User: The target is a BAR domain-containing protein from Steinernema carpocapsae: MRSSAKRSVSLIFPLPSPRLPLQVICPLRAWITTDFARVNKEIQRLYFDRQEAQSVAPSPSSEMASMMRTKNQLKKEINRDRVNREFDRQTEVVTAEMRKMPTILARHAKIVKSYGEVLRAYHHNASSTFKVAGAQKI

The starting minibinder is: SDSDAKKLKVLKVALKIPGKGKAKLEKAAEEEDEEALEDAADSAEGVAKLIKKALDALEDGDDDDDDDEDEDEDDEEYLRRIVR

How does it sit?

Reply: Two binder helices lie against target helices. Along the first, Leu8, Leu11, Leu15 and Leu25 meet largely hydrophobic surface. The second runs past target Val112, Leu105 and Pro102, forming salt bridges to target Lys113 and Arg99. All structures and binding effects here come from computation, not measurement.

User: Is Ala48Leu likely to make the binder stickier?

Reply: No, likely far less sticky. Binder Ala48 nestles against target Pro102 and Leu105, and with leucine no reliable binding arrangement emerges. The space probably suits only a small side chain.

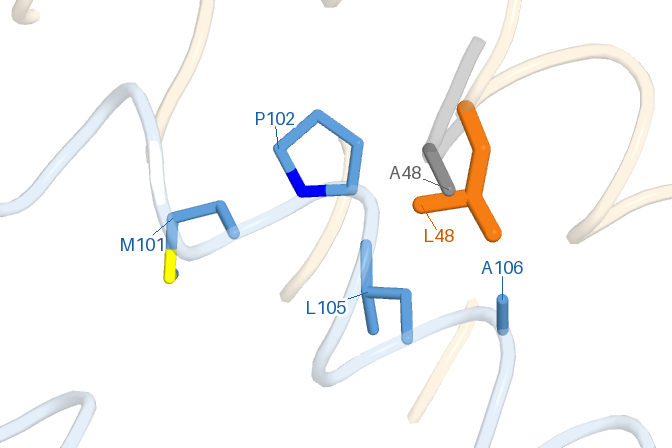
Ala48Leu near target Pro102 and Leu105, with the old side chain gray, the new one orange and target residues blue. These views use one predicted model apiece and draw its polar contacts as dashes; the text goes by what most predictions agree on, which may be fewer bonds.

User: If the current lead acquires Ala14Gln, which way does binding move?

Reply: Sharply downward, most likely. Binder Ala14 only grazes target Met98, and the glutamine candidate cannot be placed with confidence. A longer, polar group may fit poorly beside that methionine.

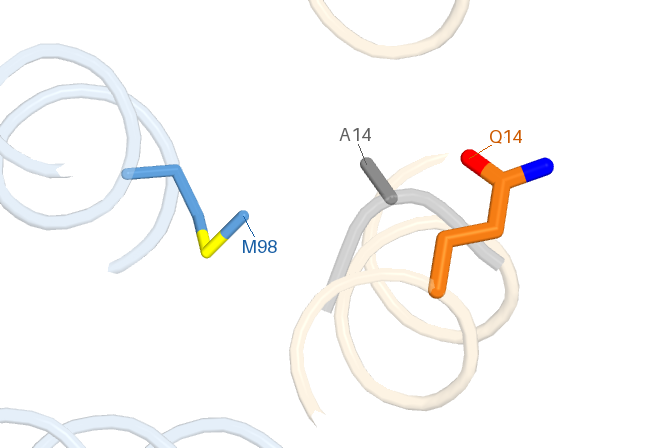
Ala14Gln overlaid on the earlier pose, beside target Met98.

User: Good or bad for binding: Asp4Gln, Leu11Met, Leu55Val and Glu59Lys together?

Reply: Neither, by prediction. Binder Gln4 sheds a like-charge pairing with target Asp88 and hydrogen-bonds to target Asn84, while binder Met11 extends beyond target Val94 to Leu46, Thr91 and Met98. However, binder Val55 loses a backbone hydrogen bond to target Arg99, and binder Lys59 replaces a salt bridge to that arginine with repulsion. Gains and losses may cancel.

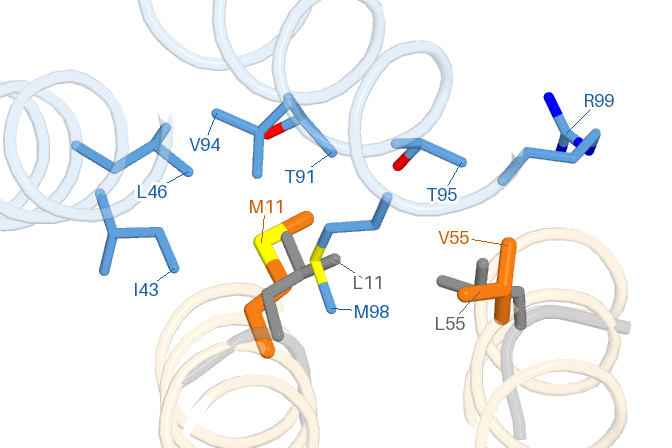
Leu11Met and Leu55Val among target Leu46, Val94, Met98 and Arg99.

User: Does combining Ala14Arg, Glu32Gln, Ala41Pro and Glu59Leu weaken or strengthen the association?

Reply: It is predicted to weaken it greatly, leaving no dependable pose. Proline could distort the binder helix facing target Ala109 and Lys113, leucine cannot keep the salt bridge to target Arg99, and arginine adds bulk near target Met98. No single mutation can be blamed.

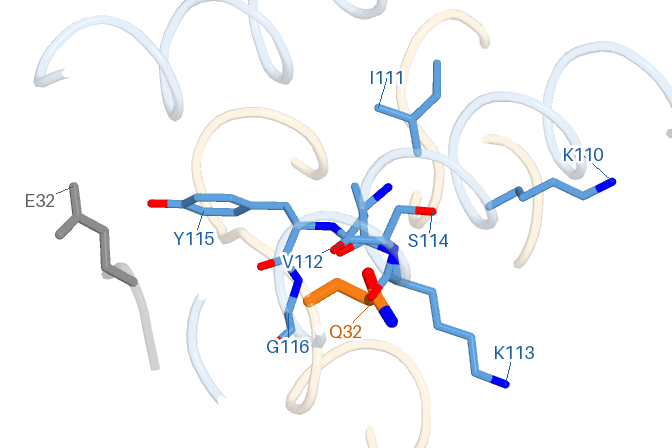
Glu32Gln overlaid on the earlier pose, with target Val112, Lys113 and Tyr115.

User: How does a candidate with Asp4Leu, Gly19Asp, Ala41Leu and Ile51Arg compare with the current lead?

Reply: Its modelled affinity falls far short, and its placement is uncertain. Binder Gly19 and Ile51 lie by target Phe36 and Pro102, respectively, so charges arrive beside nonpolar surface. That could be costly, though the four effects are inseparable.

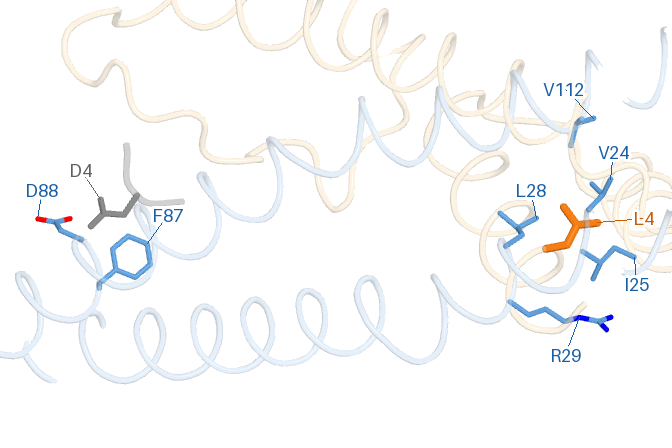
Asp4Leu overlaid on the earlier pose, with target Phe87 and Asp88.

User: Is the candidate with Asp4Leu, Pro18Leu, Leu25Ser and Ala44Phe predicted to be the better binder?

Reply: No, predicted worse. The new leucines and phenylalanine all gain contacts, with binder Phe44 reaching target His108 and Ala109. But where binder Leu25 fits among target Leu28, His108, Ala109 and Val112, serine merely brushes Leu28 and Val112. Emptying that pocket may outweigh the gains.

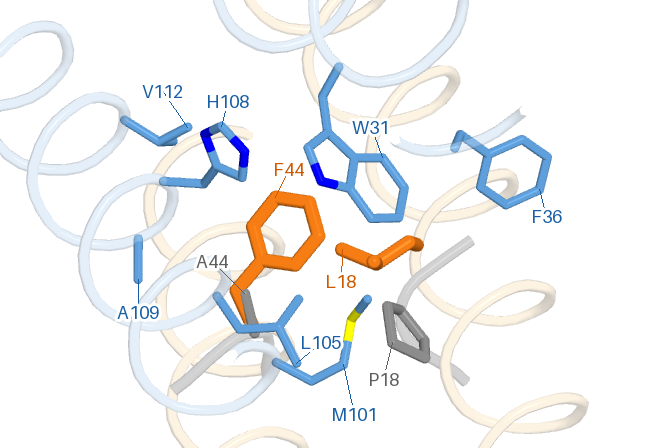
Pro18Leu and Ala44Phe near target Trp31, Leu105, His108 and Ala109.

User: Is Ala41Leu alone likely to make the binder stickier?

Reply: No, likely less sticky. Binder Ala41 rests against target Ala109 and Lys113, while leucine yields no trustworthy pose. The helices probably approach too closely for its bulk.

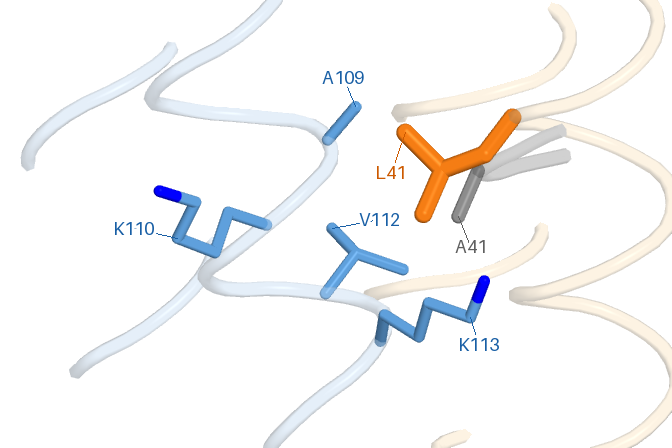
Ala41Leu overlaid on the earlier pose, near target Ala109 and Lys113.

User: Suppose the current lead acquires Asp4Glu. Where does binding go?

Reply: Downward, most likely, with no settled pose. Binder Asp4 touches target Phe87 near the acidic Asp88. Glutamate keeps the negative charge and might carry it closer, though that is conjecture.

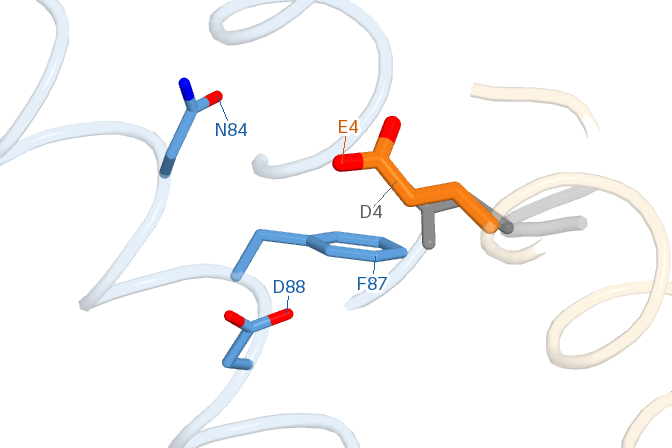
Asp4Glu beside target Asn84, Phe87 and Asp88.

User: Good or bad for binding: Glu34Asp?

Reply: Very bad, according to the prediction. Binder Glu34 lies against target Arg120 and hydrogen-bonds to its backbone, whereas the aspartate candidate finds no convincing position. The charge is unchanged, so reach may be what matters.

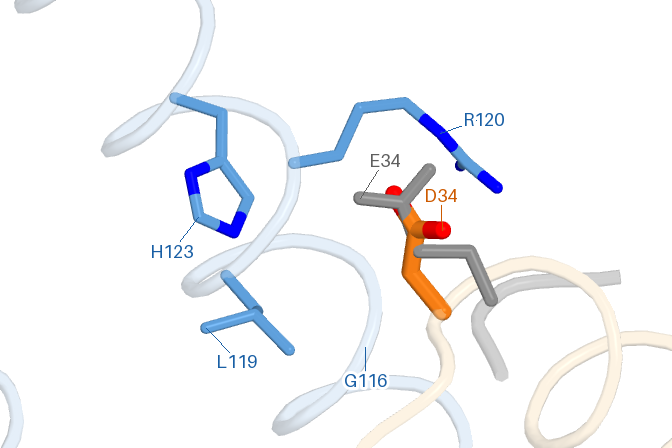
Glu34Asp near target Arg120 and His123.

User: Do Ala5Leu, Lys7Tyr, Lys22Leu and Leu55Gly together weaken or strengthen the association?

Reply: They weaken it severely in the model, and no clear pose remains. Glycine removes the side chain covering target Met98 and Arg99 and may loosen the helix. Binder Lys22's fit against target Leu28, Trp31 and Ile32 could also be disturbed, but the cause is unresolved.

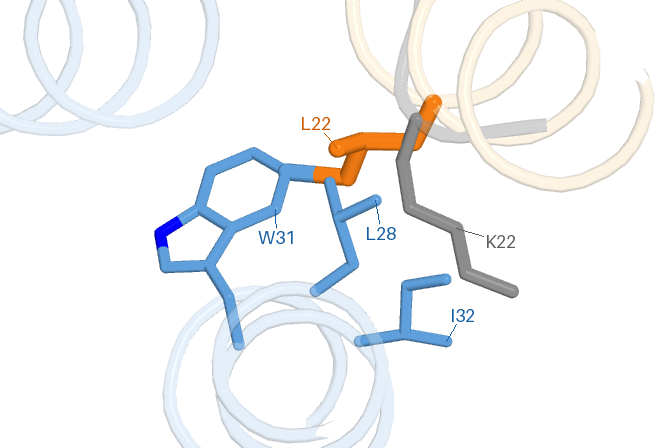
Lys22Leu beside target Leu28, Trp31 and Ile32.

User: How does Leu25Met compare with the current lead in affinity?

Reply: It is predicted to outperform it, and becomes the current lead. Methionine touches the same target residues as leucine: Leu28, His108, Ala109 and Val112. Its flexible, unbranched chain may settle better among them, and binder Ala41 now also reaches target Val112.

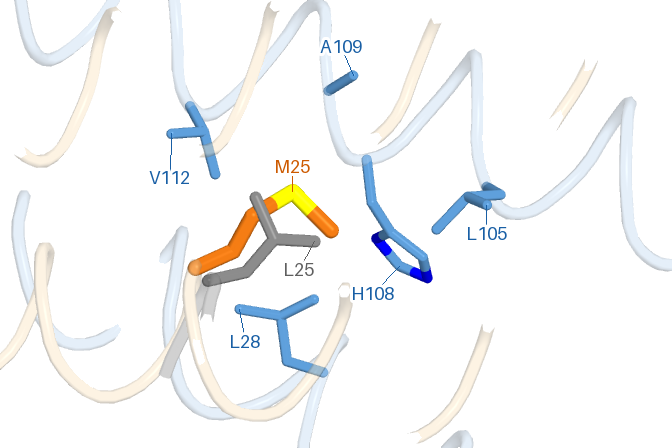
Leu25Met among target Leu28, His108, Ala109 and Val112.

User: Is Leu8Val predicted to give the better binder?

Reply: No, predicted comparable, so leucine stays. Valine keeps target Leu46 and Tyr47 and trades target Arg50 for Phe87. This patch seems to accept either hydrophobic side chain.

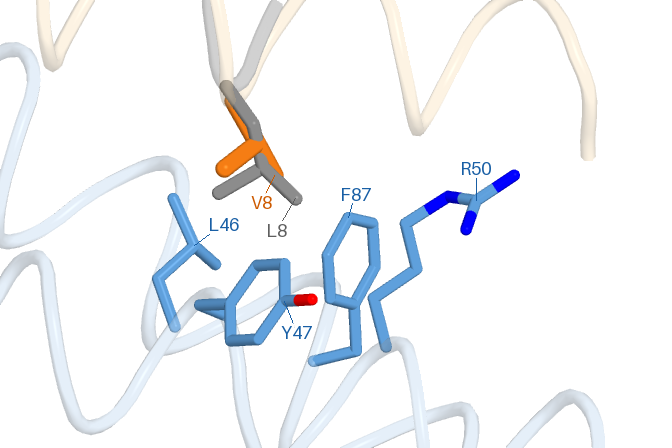
Leu8Val with target Leu46, Tyr47, Arg50 and Phe87.

User: Is Lys22Tyr likely to make the binder stickier?

Reply: Yes, likely stickier, and it is carried forward. Tyrosine retains lysine's contacts with target Leu28, Trp31 and Ile32, adds Leu105 and His108, and hydrogen-bonds to that histidine. An uncharged ring plausibly suits this mostly hydrophobic hollow better than lysine does.

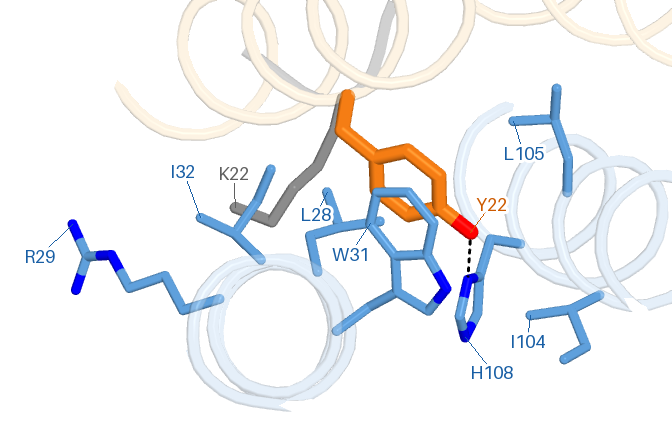
Lys22Tyr among target Leu28, Trp31, Ile32, Leu105 and His108.

User: If the current lead acquires Pro18Ala, Val47Ser, Asp65Glu and Tyr78Phe, which way does binding move?

Reply: Upward, most likely, so all four are kept. Binder Ala18 meets target Trp31 and Met101, where proline meets Met101 and Leu105. Binder Ser47 largely gives up valine's contact with target Leu105, and the other two positions make no lasting target contact. Removing proline may regularize the first helix, but no candidate isolates that.

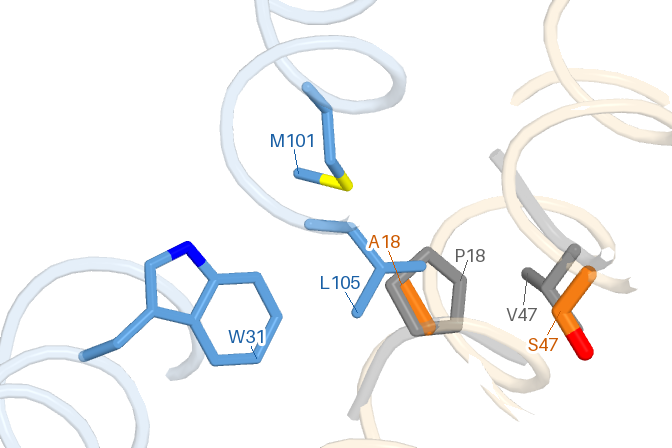
Pro18Ala and Val47Ser near target Trp31, Met101 and Leu105.

User: Good or bad for binding: Tyr22Met?

Reply: Neither, as modelled, so tyrosine stays. Methionine loses the hydrogen bond to target His108 and swaps target Leu28 for Ile104, yet still spans Trp31, Ile32, Leu105 and His108. Filling the hollow may matter more than that bond, although a new salt bridge from binder Glu45 to target Lys113 could compensate.

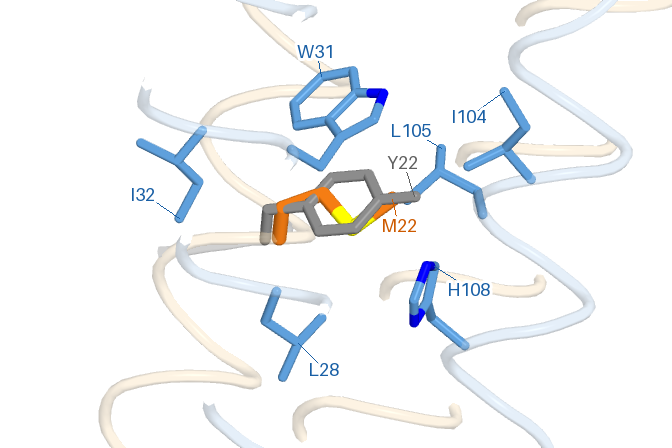
Tyr22Met among target Trp31, Ile32, Ile104, Leu105 and His108.

User: Does Ala29Val weaken or strengthen the association?

Reply: It is expected to do neither, so alanine remains. Valine keeps target Ile25 and adds Val24 and Tyr115, while binder Glu26 and Glu34 lose touch with target Leu28 and Gly116, respectively. There appears to be room, but little net reward.

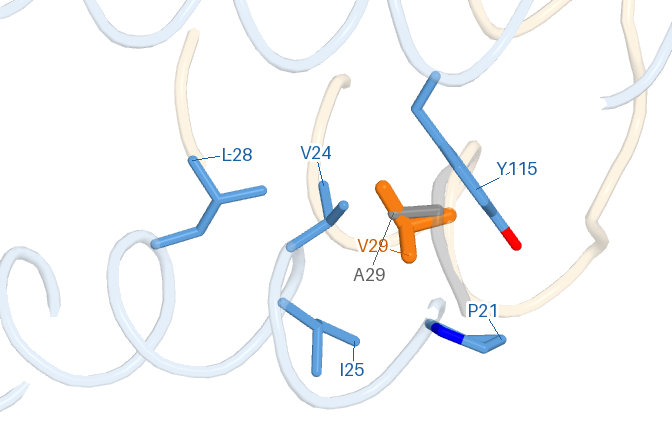
Ala29Val near target Val24, Ile25 and Tyr115.

User: Which design comes out best, and what does this target want?

Reply: The best carries Pro18Ala, Lys22Tyr, Leu25Met, Val47Ser, Asp65Glu and Tyr78Phe, and is predicted to bind far better than the start, with a confidently modelled interface.

Its sequence is: SDSDAKKLKVLKVALKIAGKGYAKMEKAAEEEDEEALEDAADSAEGSAKLIKKALDALEDGDDDEDDDEDEDEDDEEFLRRIVR

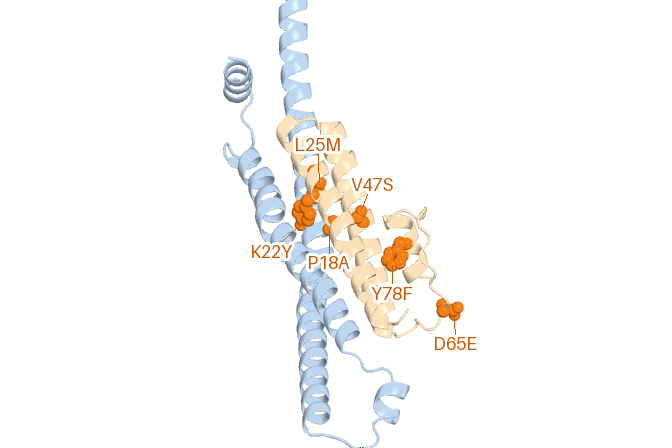
The final complex, with the target pale blue, the binder pale orange and changed side chains as orange spheres.

The predictions favor a hydrophobic face on the binder's first helix: leucine or valine at 8, leucine at 11 and 15, tyrosine or methionine at 22 reaching from target Trp31 to His108, and methionine at 25 between target Leu28 and Val112. On the second helix, they favor alanine at 41 and 48, where the target seems close, and the full length of glutamate at 34. Acidic binder residues at the edges pair with target Arg29, Arg99, Lys113 and Arg120, though those salt bridges are not individually tested.

The predictions argue against enlarging binder Ala14, Ala41 or Ala48, shortening Glu34, or lengthening Asp4 to glutamate. On less direct evidence, they also disfavor leaving the pocket at binder position 25 unfilled.